# A minibinder against the strands of a VCBS repeat protein

A tyrosine stood out at this site on the VCBS repeat protein of Pelolinea submarina: in the starting model, side chains and backbone from several strands of a 74-residue minibinder converged on it. None of these binders was made or assayed, so structures and outcomes alike are computed.

Target sequence: MYVLPSTGAAFGAAQKWSDGVCQQGCFYADVTGDGLADFIAHDNDGLNVLPSTGSSFGPYSNWSGGPVACDEGCYFADADGDGKADFIAQDMDGIYVLLSNGSSFGAPANCTNGTTVLCDLGCFLGDVTGNGAADFIAQDDDGIWVVPAQ

Starting binder: GVKIKSIRLLFQQQGPDQDVDVEVVDEDGGPPRLAKALLTPERLIIAQQYPNDLSEDDKLEIVTAIADAIAAAQ

Predicted structure:
């Protein structure tokens, strides 16, 4: 992981902040709830998090306790409205949420009761129900589908 | 050194920051090299996906190219 300071019109020299890499996908989200985007690596052993301090990242730790799958899509948003980004996994069984407690992710909960949700025309996350929690929004040929993640 | 053919950027707003999906295509036509960047007012943060086949110099060369592409897109 490299960090380049902004000089206003360009970027300065790259500085290596971590040897950490992402094997299946890289993400930035505020999973600790402190207002700073953290780095999340989706690796073969699960979700590894480097918390941001605003001037550094780390230490590296596994928040999922084991491998996780999101074969149709992997997302981060505040699904329960608590100010911490949560992990949202889309697969063939539907939408799963792993809630952040600020230092780990909880057990997967299926929010669609095993119903498949596919996004042929797009997948989106946002609070469309007005309750302060992000919803999963899928667009396909039949319309727009809203899945409340809580 | 690496020989880069193209860099594709997809920007998404994330609060005050921009989340950037990055695809780097080598001239030799292999699969795209993937990276994820976060652009904040103070800095650019770049994480490379699967850079295990690259030397430290090659990793830095790719990071520099991504940063130049992001700067040009601003």
């Amino acid at each position: 992981m490299y960090v380049l300071p902004s000089t206003g019109a360009a970027f300065g020299a790259a500085q290596k902040w971590s040897d950490g890499v992402c094997q299946q996908g890289c993400f930035y989200a505020d999973v600790t709830g402190d207002g700073l985007a953290d780095f999340i690596a989706h690796d073969n052993d699960g979700l590894n998090v480097l918390p941001s301090t605003g001037s550094s990242f780390g230490p590296y730790s596994n928040w999922s306790g084991g491998p996780v799958a999101c074969d149709e899509g992997c997302y981060f948003a505040d699904a329960d409205g608590d100010g911490k980004a949560d992990f949202i996994a889309q697969d063939m069984d539907g939408i799963y949420v792993l809630l952040s407690n600020g230092s780990s992710f909880g057990a997967p909960a299926n929010c669609t009761n095993g119903t498949t949700v596919l996004c042929d025309l797009g997948c989106f996350l946002g609070d469309v129900t007005g309750n302060g929690a992000a919803d999963f929004i899928a667009q396909d040929d039949d319309g727009i589908w809203v899945v409340p993640a809580q | 050194g690496v020989k880069i053919k193209s860099i594709r950027l997809l920007f998404q707003q994330q609060g005050p920051d921009q989340d950037v999906d990055v695809e780097v295509v080598d001239e030799d036509g292999g699969p795209p090299r993937l990276a994820k960047a976060l652009l904040t007012p103070e800095r650019l943060i770049i994480a490379q996906q699967y850079p295990n086949d690259l030397s430290e110099d090659d990793k830095l060369e790719i990071v520099t190219a991504i940063a130049d592409a992001i700067a040009a897109a601003q």

That tyrosine was the target's Y28. The binder's fourth strand paired with target Y2 and L4, its helix covered target Y2 and F11, and the loop after that strand ran along target V21 to Q24. Each trial was compared with the incumbent, the best design up to that point.

## Trial 1: A71→V

For A71→V, the model expected binding to fall steeply. The binder's helical alanine had rested against target F11, and with valine no reliable complex emerged. Valine adds only modest bulk, and the contacts did not explain the loss.

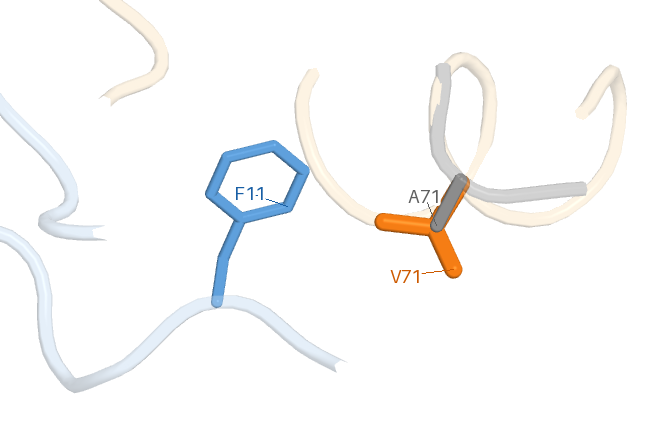
A71→V beside target F11, with the old side chain gray, the new one orange and target residues blue. These views use one predicted model apiece and draw its polar contacts as dashes; the discussion ignores those that don't recur across predictions.

## Trial 2: T64→E

Computed against the incumbent, T64→E favored binding and was kept. Neither residue at this helical position touched the target consistently. Glutamate suits a helix better than threonine does, so the benefit may have been indirect.

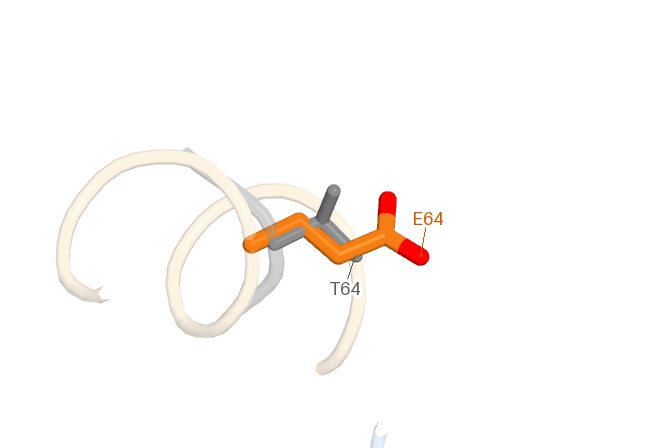
T64→E, with no target residue near enough to draw.

## Trial 3: Q14→N

Swapping in Q14→N gave a stronger predicted binder, which became the incumbent. The shorter amide, on the binder's first strand, retained the hydrogen bond to the backbone of target Y28, perhaps with less flexibility to surrender. Binder Q49 gained a bond to target Q23's backbone, while binder I45 left target M1.

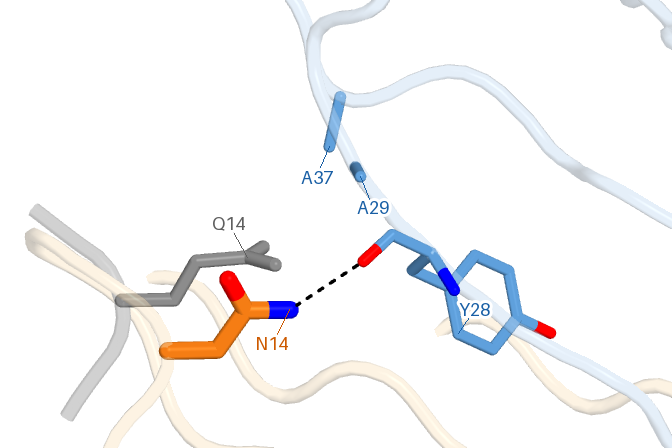
Q14→N with target Y28, A29 and A37.

## Trial 4: I45→P

The I45→P variant was predicted to bind far less avidly than the incumbent. Isoleucine had nestled among target V3, Y28 and F57; proline yielded no credible pose. It probably both vacated that hydrophobic patch and distorted the pairing strand.

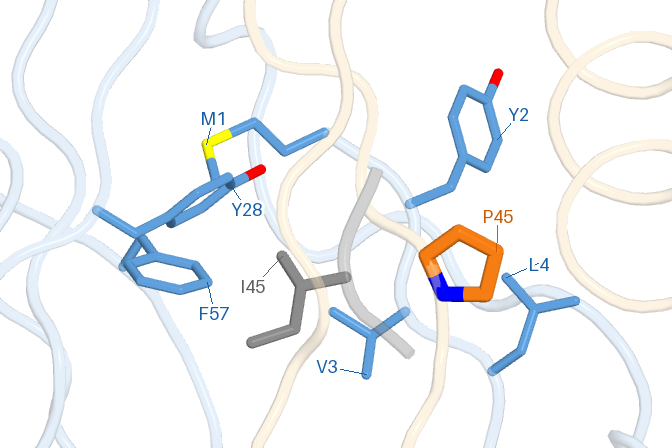
I45→P laid onto the earlier pose, with target V3, Y28 and F57.

## Trial 5: A47→E

With A47→E applied, modelled binding weakened sharply. Glutamate, on the fourth strand, still met target F39 and reached target M1, but alanine's backbone hydrogen bond to target Y28 disappeared, as did binder Q49's bond to target Q23. A carboxylate was presumably too large and polar for this nonpolar corner.

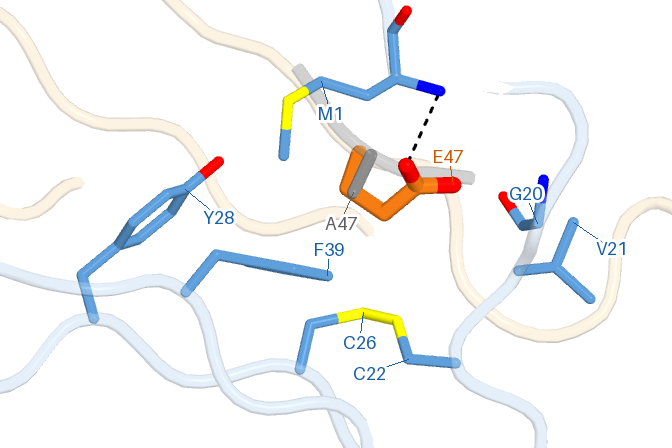
A47→E with target M1, Y28 and F39.

## Trial 6: E42→M

According to the prediction, E42→M made the binder much worse at holding the target. This loop position kept its main-chain bond to target S6, although the distant binder Y50 and P51 slipped off target Q23 and V21. Nothing local accounted for the penalty.

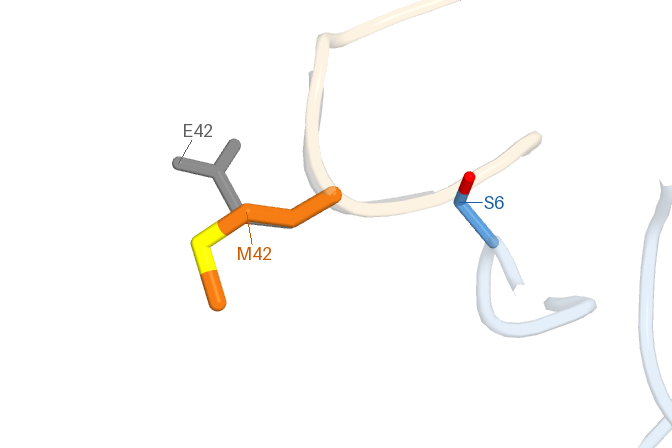
E42→M beside target S6.

## Trial 7: D19→V/R43→H/L44→F

For D19→V/R43→H/L44→F, the model expected a large drop in binding. Binder D19 had only grazed target Y28, but R43 had lain across target V3 and W17 and bonded to G54's backbone, and L44 had engaged target L4 and F11. No dependable pose remained, and this trial could not apportion the blame.

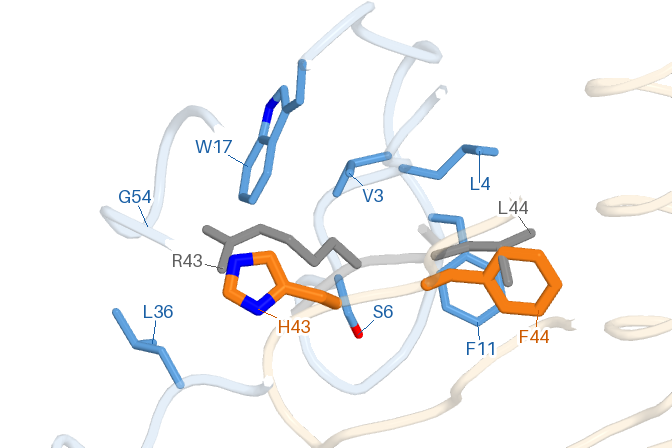
R43→H/L44→F with target V3, L4, F11 and W17.

## Trial 8: L44→F

Computed alone against the incumbent, L44→F was strongly unfavorable for binding. The complex again became uncertain, so this mutation sufficed to reproduce the previous failure. Leucine had paired its backbone with target L4 and tucked between L4 and F11, a space that apparently could not take a rigid ring.

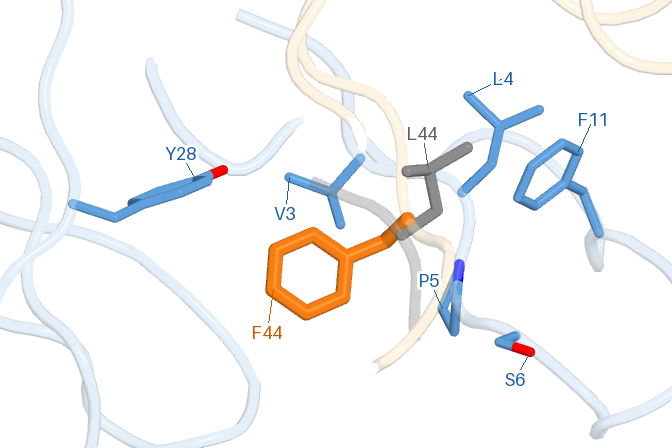
L44→F with target L4 and F11.

## Trial 9: N14→Q/R43→H/V63→I

Swapping in N14→Q/R43→H/V63→I left a much weaker predicted binder. Glutamine lost the hydrogen bond to target Y28, histidine kept target V3 but gave up W17 and G54, and isoleucine stayed against target Y2. Binder Y50 also let go of target C22 and Q23. Histidine may have lacked arginine's reach, but it was not tested alone.

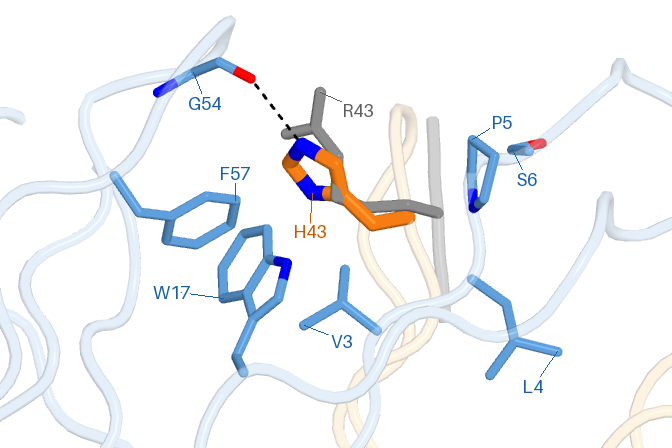
R43→H with target V3, W17 and G54.

## Trial 10: K36→H/E42→N/L44→E

The K36→H/E42→N/L44→E variant was expected to bind far less avidly than the incumbent, and could not be placed reliably. Binder K36 had lain along target C26 and Y28, and E42 had bonded to target S6. Putting a charge between target L4 and F11, where L44 had sat, was a plausible but unisolated cause.

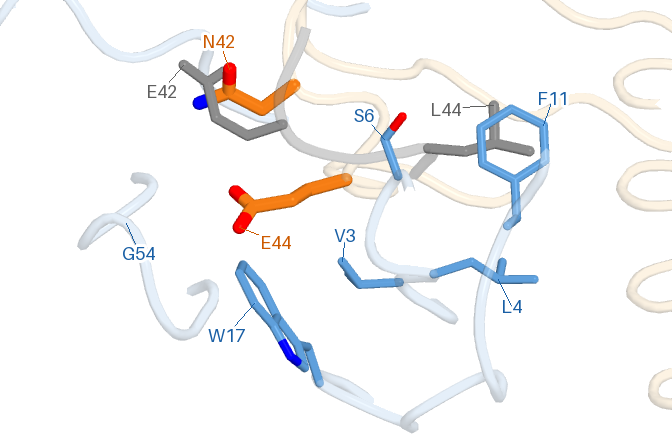
L44→E/E42→N laid onto the earlier pose, with target L4, S6 and F11.

## Trial 11: A37→I

When A37→I was applied, predicted binding weakened greatly. Alanine, on the third strand, had brushed target Y28; isoleucine made no lasting contact, and binder Y50 lost its packing against target Q23. The extra bulk may have disturbed the binder's own fold.

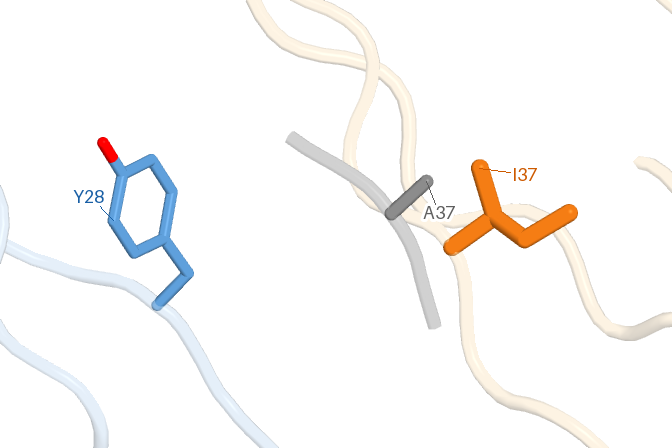
A37→I near target Y28.

## Trial 12: K36→R/L44→N/V63→L

According to the prediction, K36→R/L44→N/V63→L left the binder far worse at holding the target, with no trustworthy pose. The original residues had touched target C26 and Y28, L4 and F11, and Y2, respectively. Asparagine in leucine's hydrophobic seat seemed the harshest change, though the others could have contributed.

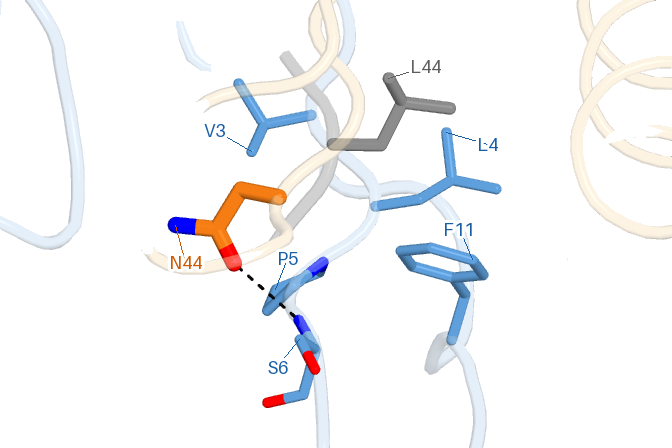
L44→N with target L4 and F11.

## Trial 13: I45→M

For I45→M, the model expected binding to fall. Methionine still reached target V3, Y28 and F57, and its backbone bonded to Y28, but binder Q49 lost its bond to target Q23. Hydrophobicity alone seemed insufficient; isoleucine's branched, strand-favoring shape probably mattered too.

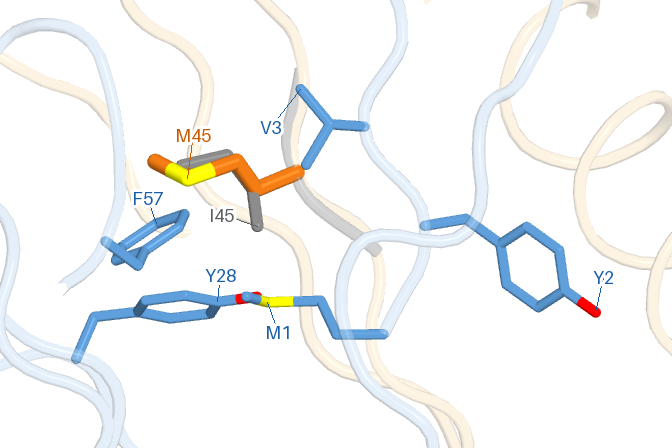
I45→M with target V3, Y28 and F57.

## Trial 14: L38→K

Computed against the incumbent, L38→K was heavily detrimental to binding. Leucine, on the third strand, had leaned against target Y28, and lysine produced no convincing complex. The ring apparently wanted a nonpolar neighbor here.

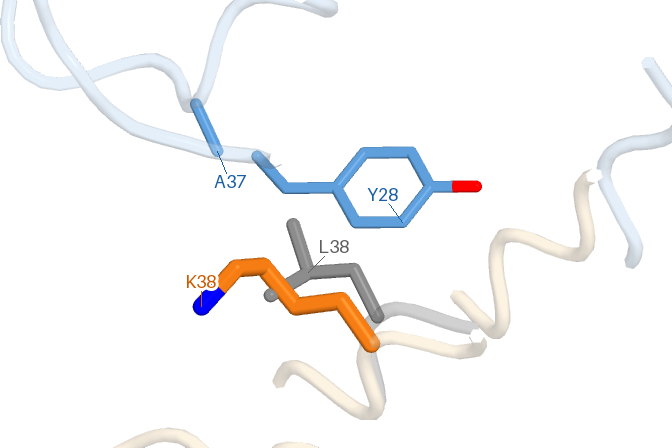
L38→K with target Y28 and A37.

## Trial 15: I45→L/Q48→E/A67→Y

Swapping in I45→L/Q48→E/A67→Y gave a far weaker predicted binder with no settled pose. Leucine reshaped the side chain facing target V3, Y28 and F57. Glutamate added charge near target V21, C22 and C26, and tyrosine added bulk where alanine had skimmed target L4 and F11. Any of these could have been responsible.

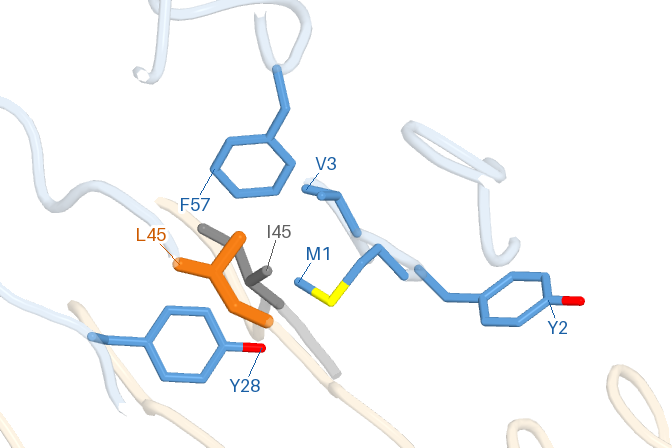
I45→L with target V3, Y28 and F57.

## Trial 16: V63→I

The V63→I variant was predicted to bind less avidly than the incumbent. Both helical side chains touched target Y2. Binder I45 and I46 picked up target M1 and L4, while binder Q49 lost its bond to target Q23, so the added methyl may have nudged the pose.

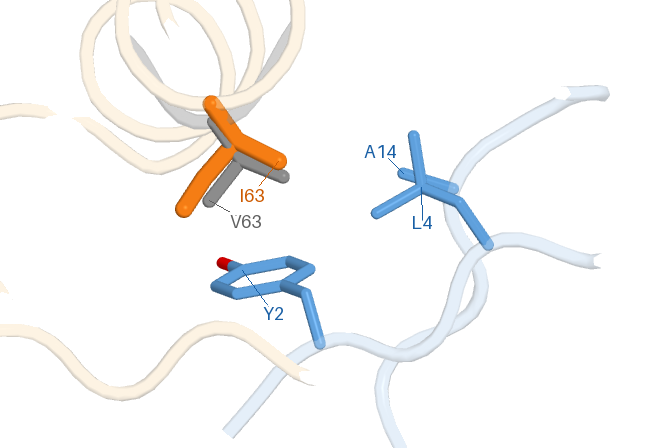
V63→I with target Y2, L4 and A14.

## Trial 17: L39→M/K59→W/A71→V

When L39→M/K59→W/A71→V was applied, predicted binding strengthened, and the variant became the incumbent. Methionine kept the contact with target F11, tryptophan settled against target Y2 where lysine had hardly reached, and valine touched target A10 as well as F11. Binder Q48 gained a main-chain bond to target C22, and binder E56 drew against target Y2 and K16; binder R43 and P51 released target G54 and V21.

A71→V had fared very badly alone on the starting design, so its effect evidently depended on context. Flexible methionine may have made room near target F11, or tryptophan may have anchored the helix, but no single mutation could be credited.

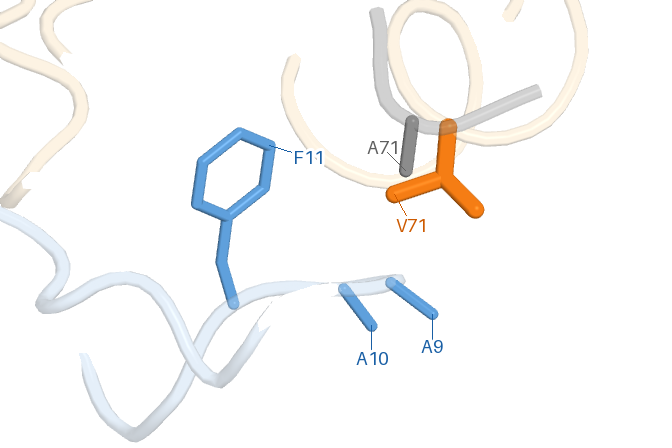
A71→V with target A9, A10 and F11.

## Trial 18: K36→H

According to the prediction, K36→H made the binder much worse at holding the target. Histidine still touched target C26 and Y28, but the backbone bonds to Y28 from this position and from binder A47 both vanished. Binder E56 also came near the like-charged target D19. Lysine's slender chain probably let the strands seat better.

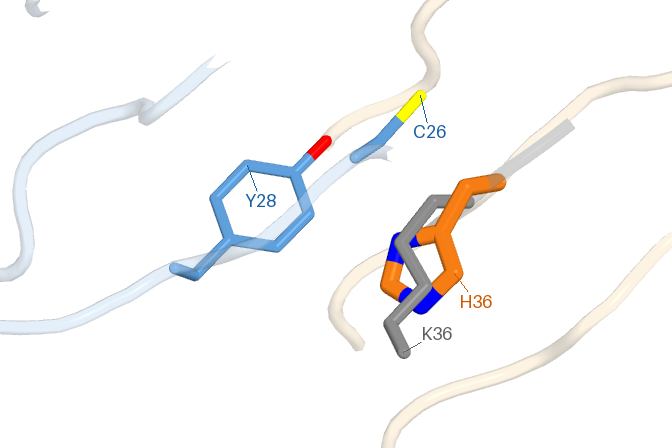
K36→H with target C26 and Y28.

## Trial 19: R43→Q/L44→A/E56→D

For R43→Q/L44→A/E56→D, the model expected binding to plunge, and it found no reliable pose. All three side chains were shortened: R43 had covered target V3 and W17, L44 had filled the space by target L4 and F11, and E56 had hydrogen-bonded to target Y2 and formed a salt bridge with K16. Their separate costs remained unknown.

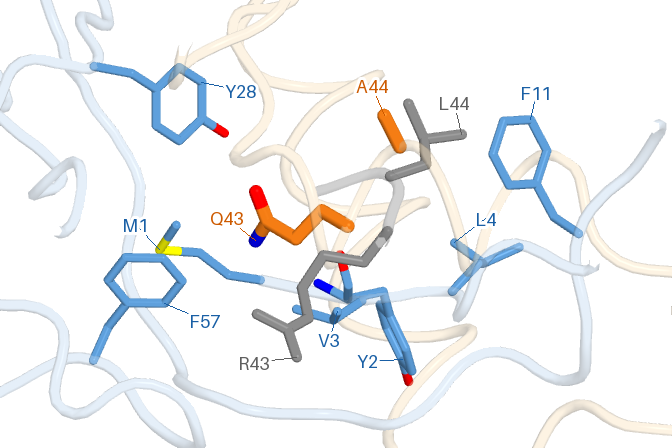
R43→Q/L44→A laid onto the earlier pose, with target V3, L4 and F11.

## What the predictions favored

The best design came from trial 17 and carried Q14→N/L39→M/K59→W/T64→E/A71→V. Its predicted binding was far better than the start's, and its interface was modelled with confidence.

Final binder: GVKIKSIRLLFQQNGPDQDVDVEVVDEDGGPPRLAKALMTPERLIIAQQYPNDLSEDDWLEIVEAIADAIVAAQ

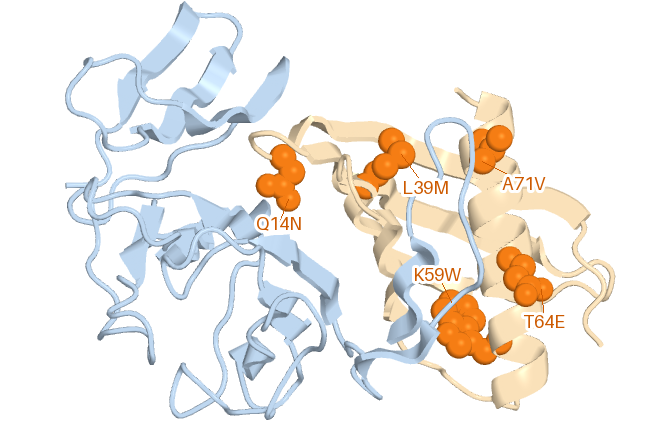
The final complex, with the target pale blue, the binder pale orange and side chains that differ from the start as orange spheres.

The predictions favored a binder strand paired with target Y2 and L4, carrying leucine at 44 against L4 and F11, isoleucine at 45 against V3, Y28 and F57, and a small alanine at 47 beside F39. Target Y28 was best served by a short amide at binder position 14, lysine at 36 and leucine at 38.

Around this core, the best model set binder M39, I70 and V71 against target F11, and binder W59, L60 and V63 against target Y2. Long charged side chains, binder R43 and E56, reached target W17 and K16, while binder Q48 to Y50 held target C22 to Q24. Glutamate was preferred at binder positions 42 and 64, for reasons the contacts left open.

Among binder positions, the predictions argued against proline or methionine at 45, charge at 38 or 47, rings at 36 or 44, and extra bulk at 37 or 63. Every variant that replaced L44 lost its reliable pose, making that leucine the residue to conserve first.